Mutations in an antibody Fv designed against MoaD

The target is the molybdopterin synthase subunit MoaD from Methanothrix.

Target sequence: MRVVVRSFARFREVVGEEAAFDLPEGSTLADLLEEVASAHPGLERVLSELEGAGGIGVTVLLNRRGADPSDLRRTVLEEGDEVAILPPFSGG

Starting Fv, with heavy (H:) and light (L:) chains each numbered sequentially: VH: QVQLQQSGPEVVKPGASVKMSCKASGYTFKYQRIHWVRQKPGQGLDWIGYIVIENGGTDYDEKFKGKATLTSDTSTSTAYMELSSLRSEDTAVYYCARGLGEGIFKIGLEYWGQGTLVTVSS VL: DIVMTQSPDSLAVSLGERVTMNCKSSQSLFFSLFNENVLAWYQQKPGQSPKLLIYWASTRASGVPDRFSGSGSGTDFTLTISSVQAEDVAVYYCQQSFNGYTFGGGTKLEIK

The predicted pose of the binder on its target:
């Protein structure tokens, strides 16, 4: 199945604004994020830096709806899904 | 089943370089992230860095930058580590290791090679 | 840089005793992307490669006996062995993976 990843801010510089990924049927949101991070090794460093900056953490959207951080490994993806990776809100 | 087979022991003189290998097999993921860890005799574990075999992407612990160089050969699913300008304090076992659910989920290193002993003696 | 501190350096206990050992990080290990504390525990028996016991502070790795449990959050973490067996003689290492992959100095477990 084919899914699209949209990336913003510092993630856009690492992954690109929009990238398509082909995944086996039954793949989860966690499986997608692992593949993105493996295809773009710089992503892990950006995530660690942003998590270390404090405030609200990195956010993932599935079809414009917030994904529960605790459900990433059980959120099954479908053909044509759109996933967005958003940086944390940096309001001091 | 995941296996990591490391190259045999090395005995070298101070100032030399050594290159060791870690052949990966049995993986279920498209990308193979291989970590390297040093253990000096009677001491703990030091993370050196990792490489993604398929694209050559790396990350290093700061203290190993300039000392360790990680490379890969995708066609043989093999990761390599070269250590340069060796000194007696570099005598150690060097492990390669791989995690379950790689990268961003930080699950730790579930699969370990048998280790490569490097002895630096004059 | 995240500093990992383990205590005690070593301990000796009788067979069947409950053992606890501690790991402290210089900063929080809570990773908000997936709501987990990114702290792992490893066992290294004499002459062997390390073996993963616990990840995400408290999740037991496959094939690890139930007597091993991890707890804690933020900066303070504990590995517990509920009833020590002879095969548990090893050095135990914690590892943060929040930023880089730093190991603690280890806790050596011996049987009296």
């Amino acid at each position: 199945m084919r899914v699209v990843v949209r990336s913003f801010a510092r993630f856009r510089e690492v992954v690109g604004e929009e990238a398509a990924f082909d995944l086996p049927e039954g793949s989860t949101l966690a499986d997608l994020l692992e593949e993105v991070a493996s295809a773009h090794p710089g992503l892990e460093r950006v995530l660690s830096e942003l998590e270390g900056a404090g405030g609200i953490g990195v956010t993932v959207l599935l079809n414009r709806r917030g994904a529960d951080p605790s459900d990433l490994r059980r959120t099954v993806l479908e053909e044509g899904d759109e996933v967005a990776i958003l940086p944390p809100f940096s309001g001091g | 089943q995941v296996q990591l087979q490391q190259s045999g022991p090395e005995v070298v003189k101070p100032g030399a370089s050594v290159k060791m290998s870690c052949k990966a097999s049995g993986y279920t993921f498209k990308y193979q992230r291989i970590h390297w860890v040093r253990q000096k005799p009677g001491q703990g574990l030091d993370w050196i860095g990792y490489i993604v075999i398929e694209n050559g992407g790396t990350d290093y612990d700061e203290k190993f930058k300039g000392k360790a160089t990680l490379t890969s050969d995708t066609s043989t699913s093999t990761a390599y580590m070269e250590l340069s300008s060796l000194r007696s304090e570099d005598t150690a076992v060097y492990y390669c290791a791989r995690g379950l659910g790689e990268g961003i989920f930080k699950i730790g290193l579930e699969y370990w090679g048998q280790g490569t002993l490097v002895t630096v003696s004059s | 840089d995240i500093v990992m501190t383990q205590s005690p350096d070593s301990l000796a206990v009788s067979l069947g005793e409950r053992v606890t050992m501690n790991c402290k990080s210089s900063q929080s290990l809570f990773f908000s992307l997936f709501n987990e504390n990114v702290l792992a525990w490893y066992q290294q028996k004499p002459g062997q490669s390390p073996k993963l016991l616990i990840y995400w502070a408290s999740t037991r790795a496959s094939g690890v006996p139930d007597r091993f449990s991890g707890s804690g959050s933020g900066t303070d973490f504990t590995l517990t062995i509920s009833s020590v067996q002879a095969e548990d003689v090893a050095v135990y290492y914690c590892q943060q993976s929040f930023n880089g992959y730093t190991f603690g100095g280890g806790t050596k477990l011996e049987i009296k």

All structures and outcomes described here are computed predictions, and none has been measured.

The first mutant combines L:F30V, L:F31Y and L:N35S in CDR-L1, and its predicted affinity is about the same as that of the starting design. Position L:30 only grazes the target's E51 with either side chain. L:F31 lies against L47, S48 and E51; the tyrosine keeps E51 and trades the other packing for a hydrogen bond to S48. The shorter serine at L:35 gives up a hydrogen bond to S70. Gains and losses may simply cancel, and the starting sequence remains the working design.

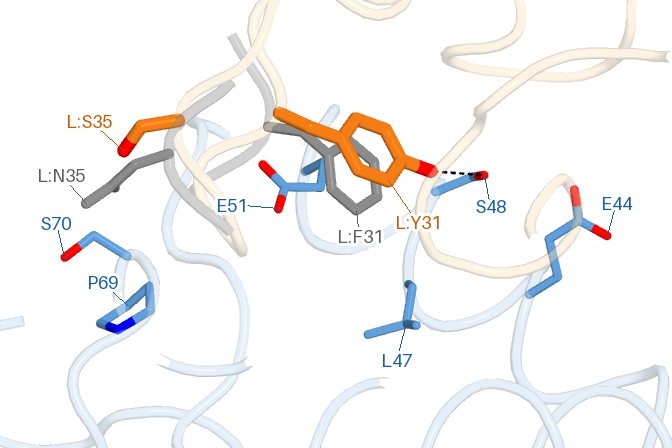
L:F31Y and L:N35S near E44, L47, S48, E51, P69 and S70, with old side chains in gray, new ones in orange and target residues in blue. Throughout, dashed lines are the polar contacts of just the one model drawn; the text follows the consensus of the predictions, so the two can differ.

With H:F105K in CDR-H3, predicted affinity is higher. The phenylalanine rests on A30, L33, E34 and L72. The lysine keeps the A30 contact, forms a salt bridge with D31 and makes a backbone hydrogen bond to E34. This helix carries D31, E34 and E35 close together, so a flexible cation plausibly suits it better than an aromatic ring. H:F29 also gains contacts with the target, so the benefit may not be entirely local. H:K105 enters the working design.

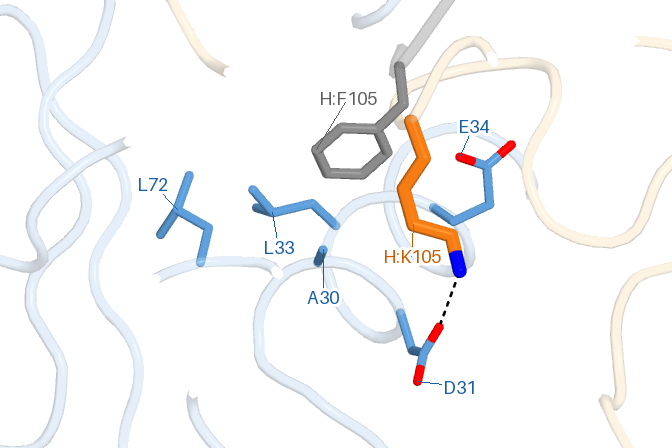
H:F105K beside target residues A30, D31, L33, E34 and L72.

L:N99R, in CDR-L3, leaves predicted affinity essentially unchanged. Asparagine and arginine both lean on S48, and the added charge finds no salt bridge on this acidic target. The asparagine stays.

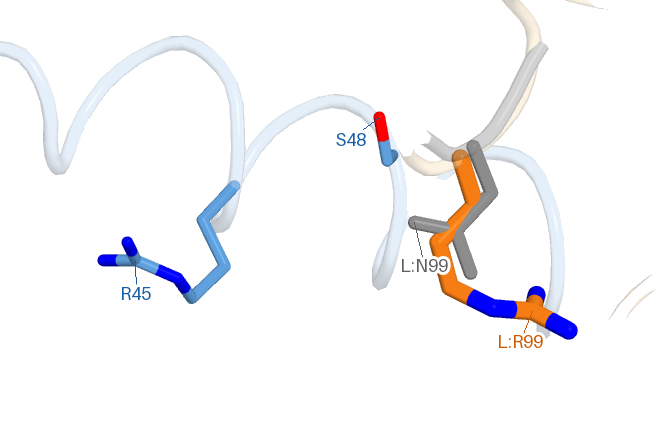
L:N99R with the target's R45 and S48.

The next mutant carries H:Y50L and H:T58L in CDR-H2 together with L:Y101R in CDR-L3, and it scores above the working design. Beforehand, both tyrosines hydrogen bond to E44, and H:Y50 also covers P41. Afterward, H:L50 has no persistent contact, H:L58 brushes P41 where the threonine made no lasting contact, and L:R101 forms a salt bridge with E44. Giving that carboxylate a charged partner in place of neutral donors is an attractive explanation, but none of these mutations is tested alone. All three are carried forward.

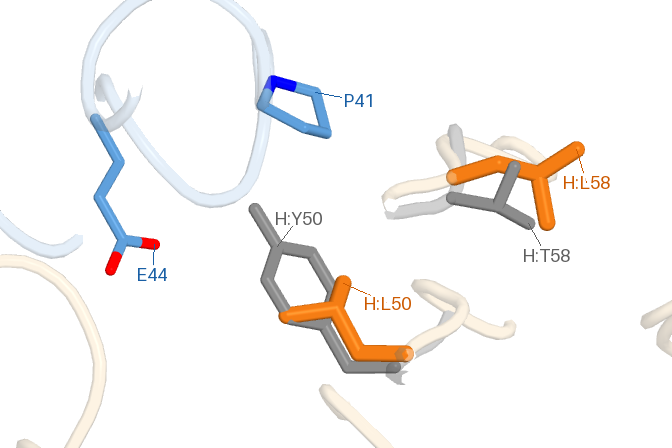
H:Y50L and H:T58L with the target's P41 and E44.

Predicted affinity is lower with H:G103N in CDR-H3. The glycine makes a backbone hydrogen bond to E34, whereas the asparagine loses it and only skims E34 and S38. The neighbors shift too: H:I104 loses its L33 contact and its own backbone bond to E34, and H:K105 leaves A30. The asparagine seems to disturb the way the loop sits on the helix, so glycine is retained.

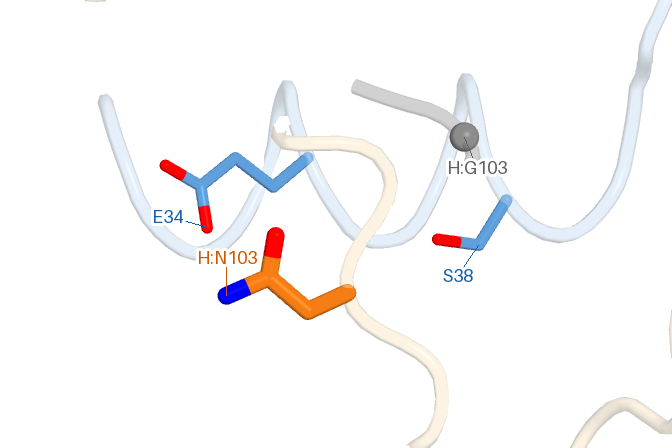
H:G103N near E34 and S38, with the old binder superimposed on the new pose.

L:N99R, now in the background containing L:R101, scores level with the working design. The asparagine's contact with S48 becomes a glancing one with arginine, and again no salt bridge appears. The mutation is not kept.

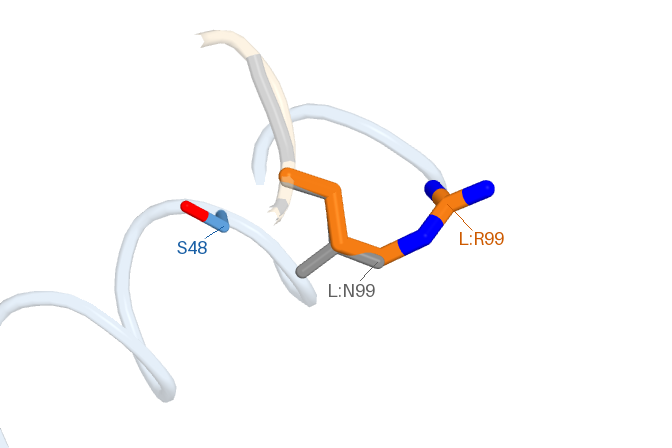
L:N99R next to the target's S48.

Combining H:G103T and H:K106D in CDR-H3 with L:W56F in CDR-L2 makes no appreciable difference to predicted affinity. The backbone hydrogen bond from H:103 moves from E34 to S38. The aspartate loses the lysine's salt bridge with E44, and the smaller ring at L:56 no longer rests on R73. Elsewhere, H:K30 gains a salt bridge with E35 and H:K105 comes to lie against E44. These may compensate, and E44 still has other basic partners, but the contacts do not fully explain why a charge reversal is tolerated here. The working design stays as it is.

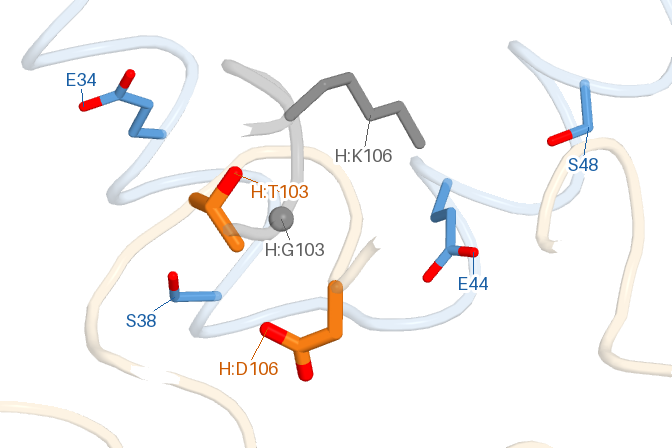
H:G103T and H:K106D with E34, S38, E44 and S48 of the target.

A mutant with H:G103L in CDR-H3 and L:F31D and L:N35Q in CDR-L1 scores far below the working design. The leucine preserves the backbone bond to E34 and adds side-chain contact with it, but nearby H:K105 loses both A30 and its D31 salt bridge. At L:31, a ring lying on E51 becomes a carboxylate close to that same glutamate. L:Q35 loses only the asparagine's faint contact with S70. Charge repulsion at E51 and a displaced CDR-H3 are both plausible causes, and this mutant cannot separate them. None of the mutations is adopted.

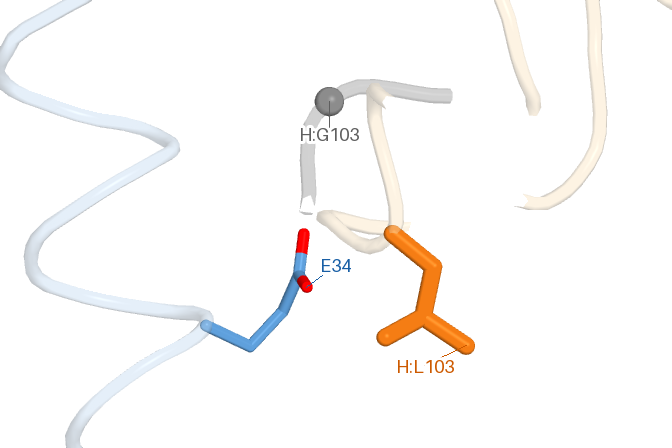
H:G103L beside E34, with the old binder overlaid on the new pose.

L:F31Y on its own gives much the same predicted affinity as the working design. Either ring sits against E51, and this time the hydroxyl adds no hydrogen bond. The aromatic face appears to be the useful part of this CDR-L1 residue, and phenylalanine stays.

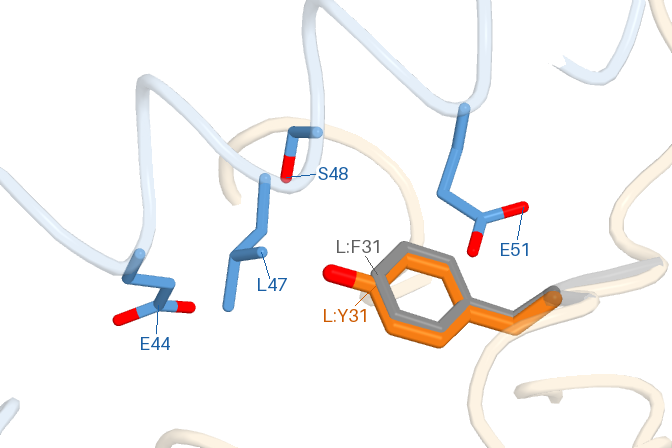
L:F31Y among target residues E44, L47, S48 and E51.

H:V52F, in CDR-H2, lowers predicted affinity. Valine and phenylalanine both contact S38 and P41, so the contacts offer no direct explanation. Perhaps the compact valine already fills the available room and the ring is harder to accommodate. The working design keeps valine.

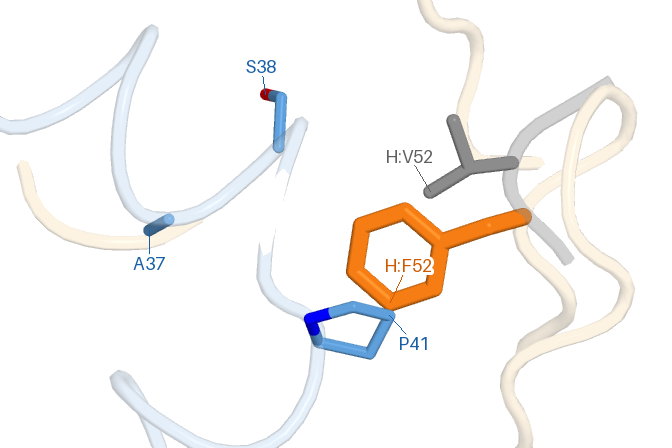
H:V52F facing the target's A37, S38 and P41.

With H:G103A, the mutant scores about even with the working design. Alanine preserves the glycine's backbone hydrogen bond to E34, and H:E102 adds another. This CDR-H3 position therefore does not strictly require glycine. A methyl group is tolerated where asparagine is not, but it brings no clear benefit and is left out.

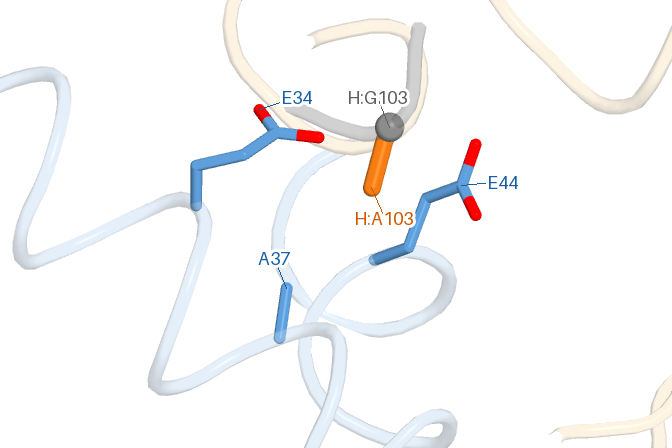
H:G103A with E34, A37 and E44 of the target.

For L:F34Y, in CDR-L1, predicted affinity is higher. The phenylalanine touches A30, L72 and R73 and makes a backbone hydrogen bond to R73. The tyrosine keeps both interactions with R73 but leaves A30 and L72, and no hydrogen bond is seen for its hydroxyl. Meanwhile H:I104 picks up A30, and H:E102 trades an unfavorable approach to E34's charge for a backbone hydrogen bond. The gain may thus come indirectly, from better seating of CDR-H3. L:Y34 joins the working design.

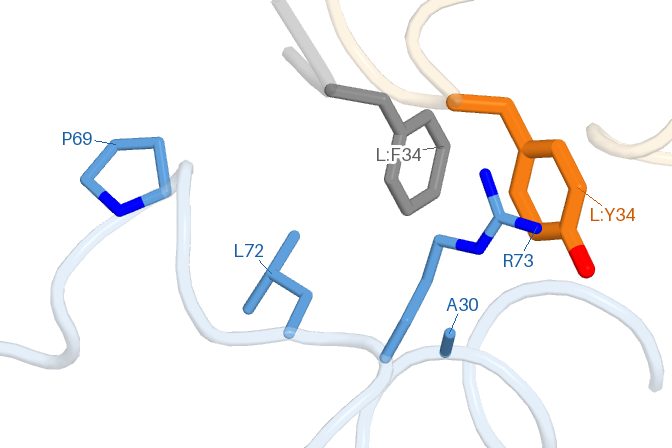
L:F34Y near target residues A30, P69, L72 and R73.

L:F98Y, in CDR-L3, has no clear effect on predicted affinity. The backbone hydrogen bond to S48 survives, while the ring's packing on E51 and G52 gives way to a hydrogen bond with E51. At the same time L:S32 loses a hydrogen bond to E51, so the glutamate seems merely to swap donors. Phenylalanine is retained.

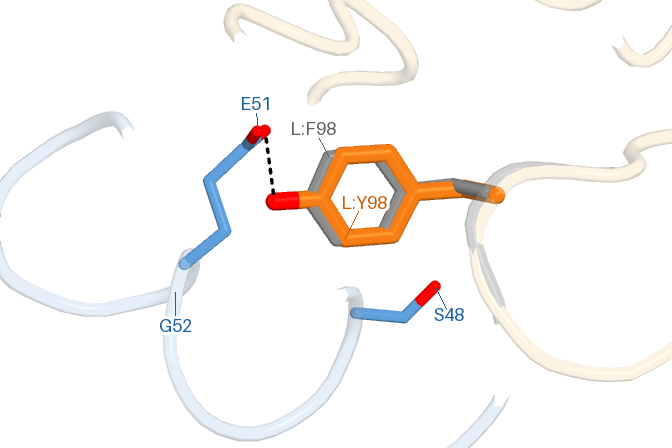
L:F98Y with the target's S48, E51 and G52.

L:N99G scores below the working design. In the current complex this CDR-L3 asparagine hydrogen bonds to R45 as well as resting on S48. Glycine loses the bond and hardly reaches S48, and H:D59 also loses its packing against R45. Since arginine is tolerated in earlier backgrounds, the position probably benefits from having a side chain, though not necessarily an amide. Glycine may also loosen the loop. L:N99 is kept.

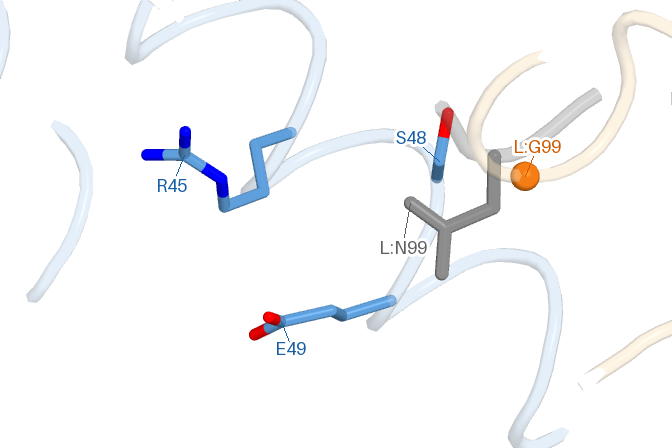
L:N99G beside R45, S48 and E49 of the target.

With H:I104H in CDR-H3, predicted affinity is lower. The isoleucine fits against A30, L33 and E34, while the histidine touches only E34. The backbone hydrogen bonds to E34 from H:102 through H:105 are all lost. The branched aliphatic side chain probably anchors the loop on a small nonpolar patch that a flat, polar imidazole suits poorly. Isoleucine stays.

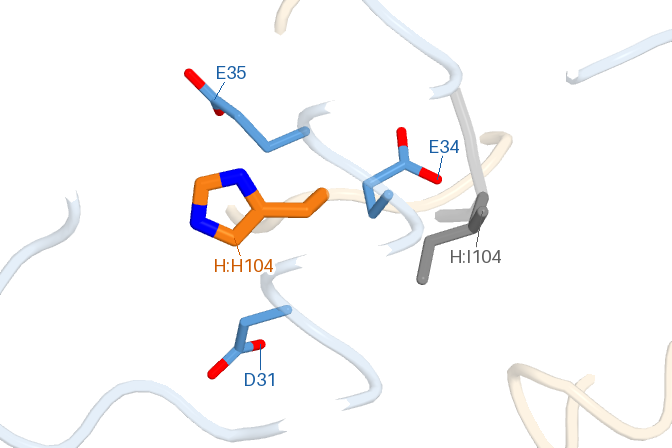
H:I104H near D31, E34 and E35, with the old binder superimposed on the new pose.

The best design overall carries H:Y50L, H:T58L, H:F105K, L:F34Y and L:Y101R. Its predicted affinity is far higher than that of the starting design, and its interface is modelled with confidence.

Final sequence: VH: QVQLQQSGPEVVKPGASVKMSCKASGYTFKYQRIHWVRQKPGQGLDWIGLIVIENGGLDYDEKFKGKATLTSDTSTSTAYMELSSLRSEDTAVYYCARGLGEGIKKIGLEYWGQGTLVTVSS VL: DIVMTQSPDSLAVSLGERVTMNCKSSQSLFFSLYNENVLAWYQQKPGQSPKLLIYWASTRASGVPDRFSGSGSGTDFTLTISSVQAEDVAVYYCQQSFNGRTFGGGTKLEIK

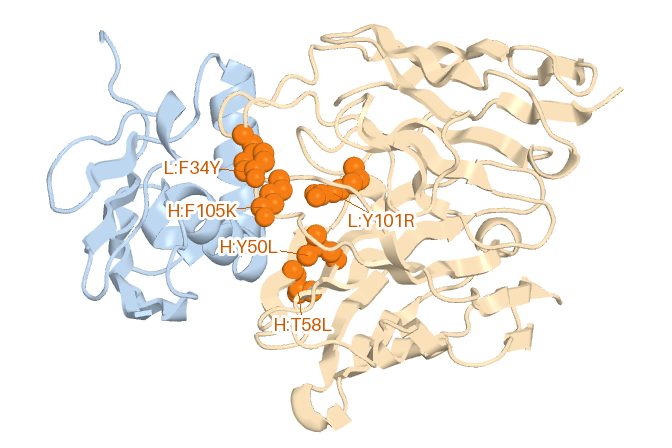
The whole final complex, with the target in pale blue, the binder in pale orange and side chains that differ from the start as orange spheres.

The predictions favor a binder that seats CDR-H3 closely on the target's acidic helix, with the backbone of H:102 to H:105 hydrogen bonding to E34. That arrangement does well with glycine or alanine at H:103 and isoleucine at H:104 against A30 and L33. Lysine is preferred to phenylalanine at H:105, although its D31 salt bridge is absent from the final model. E44 is met by the basic side chains of H:R33, H:K106 and L:R101, of which the lysine appears replaceable in at least one combination. P41 takes the aliphatic H:V52 and, in the final model, H:L50, while R45 pairs with H:D59 and L:N99.

On the light-chain side, the predictions favor phenylalanine or tyrosine at L:31 and L:98 around E51, and tyrosine at L:34 against R73. L:S32 and L:L33 add hydrogen bonds to E51 and packing on I56. The substitutions to avoid are asparagine at H:103, histidine at H:104, phenylalanine at H:52 and glycine at L:99. Leucine at H:103 and an acidic residue at L:31 are also suspect, although they are only tested together.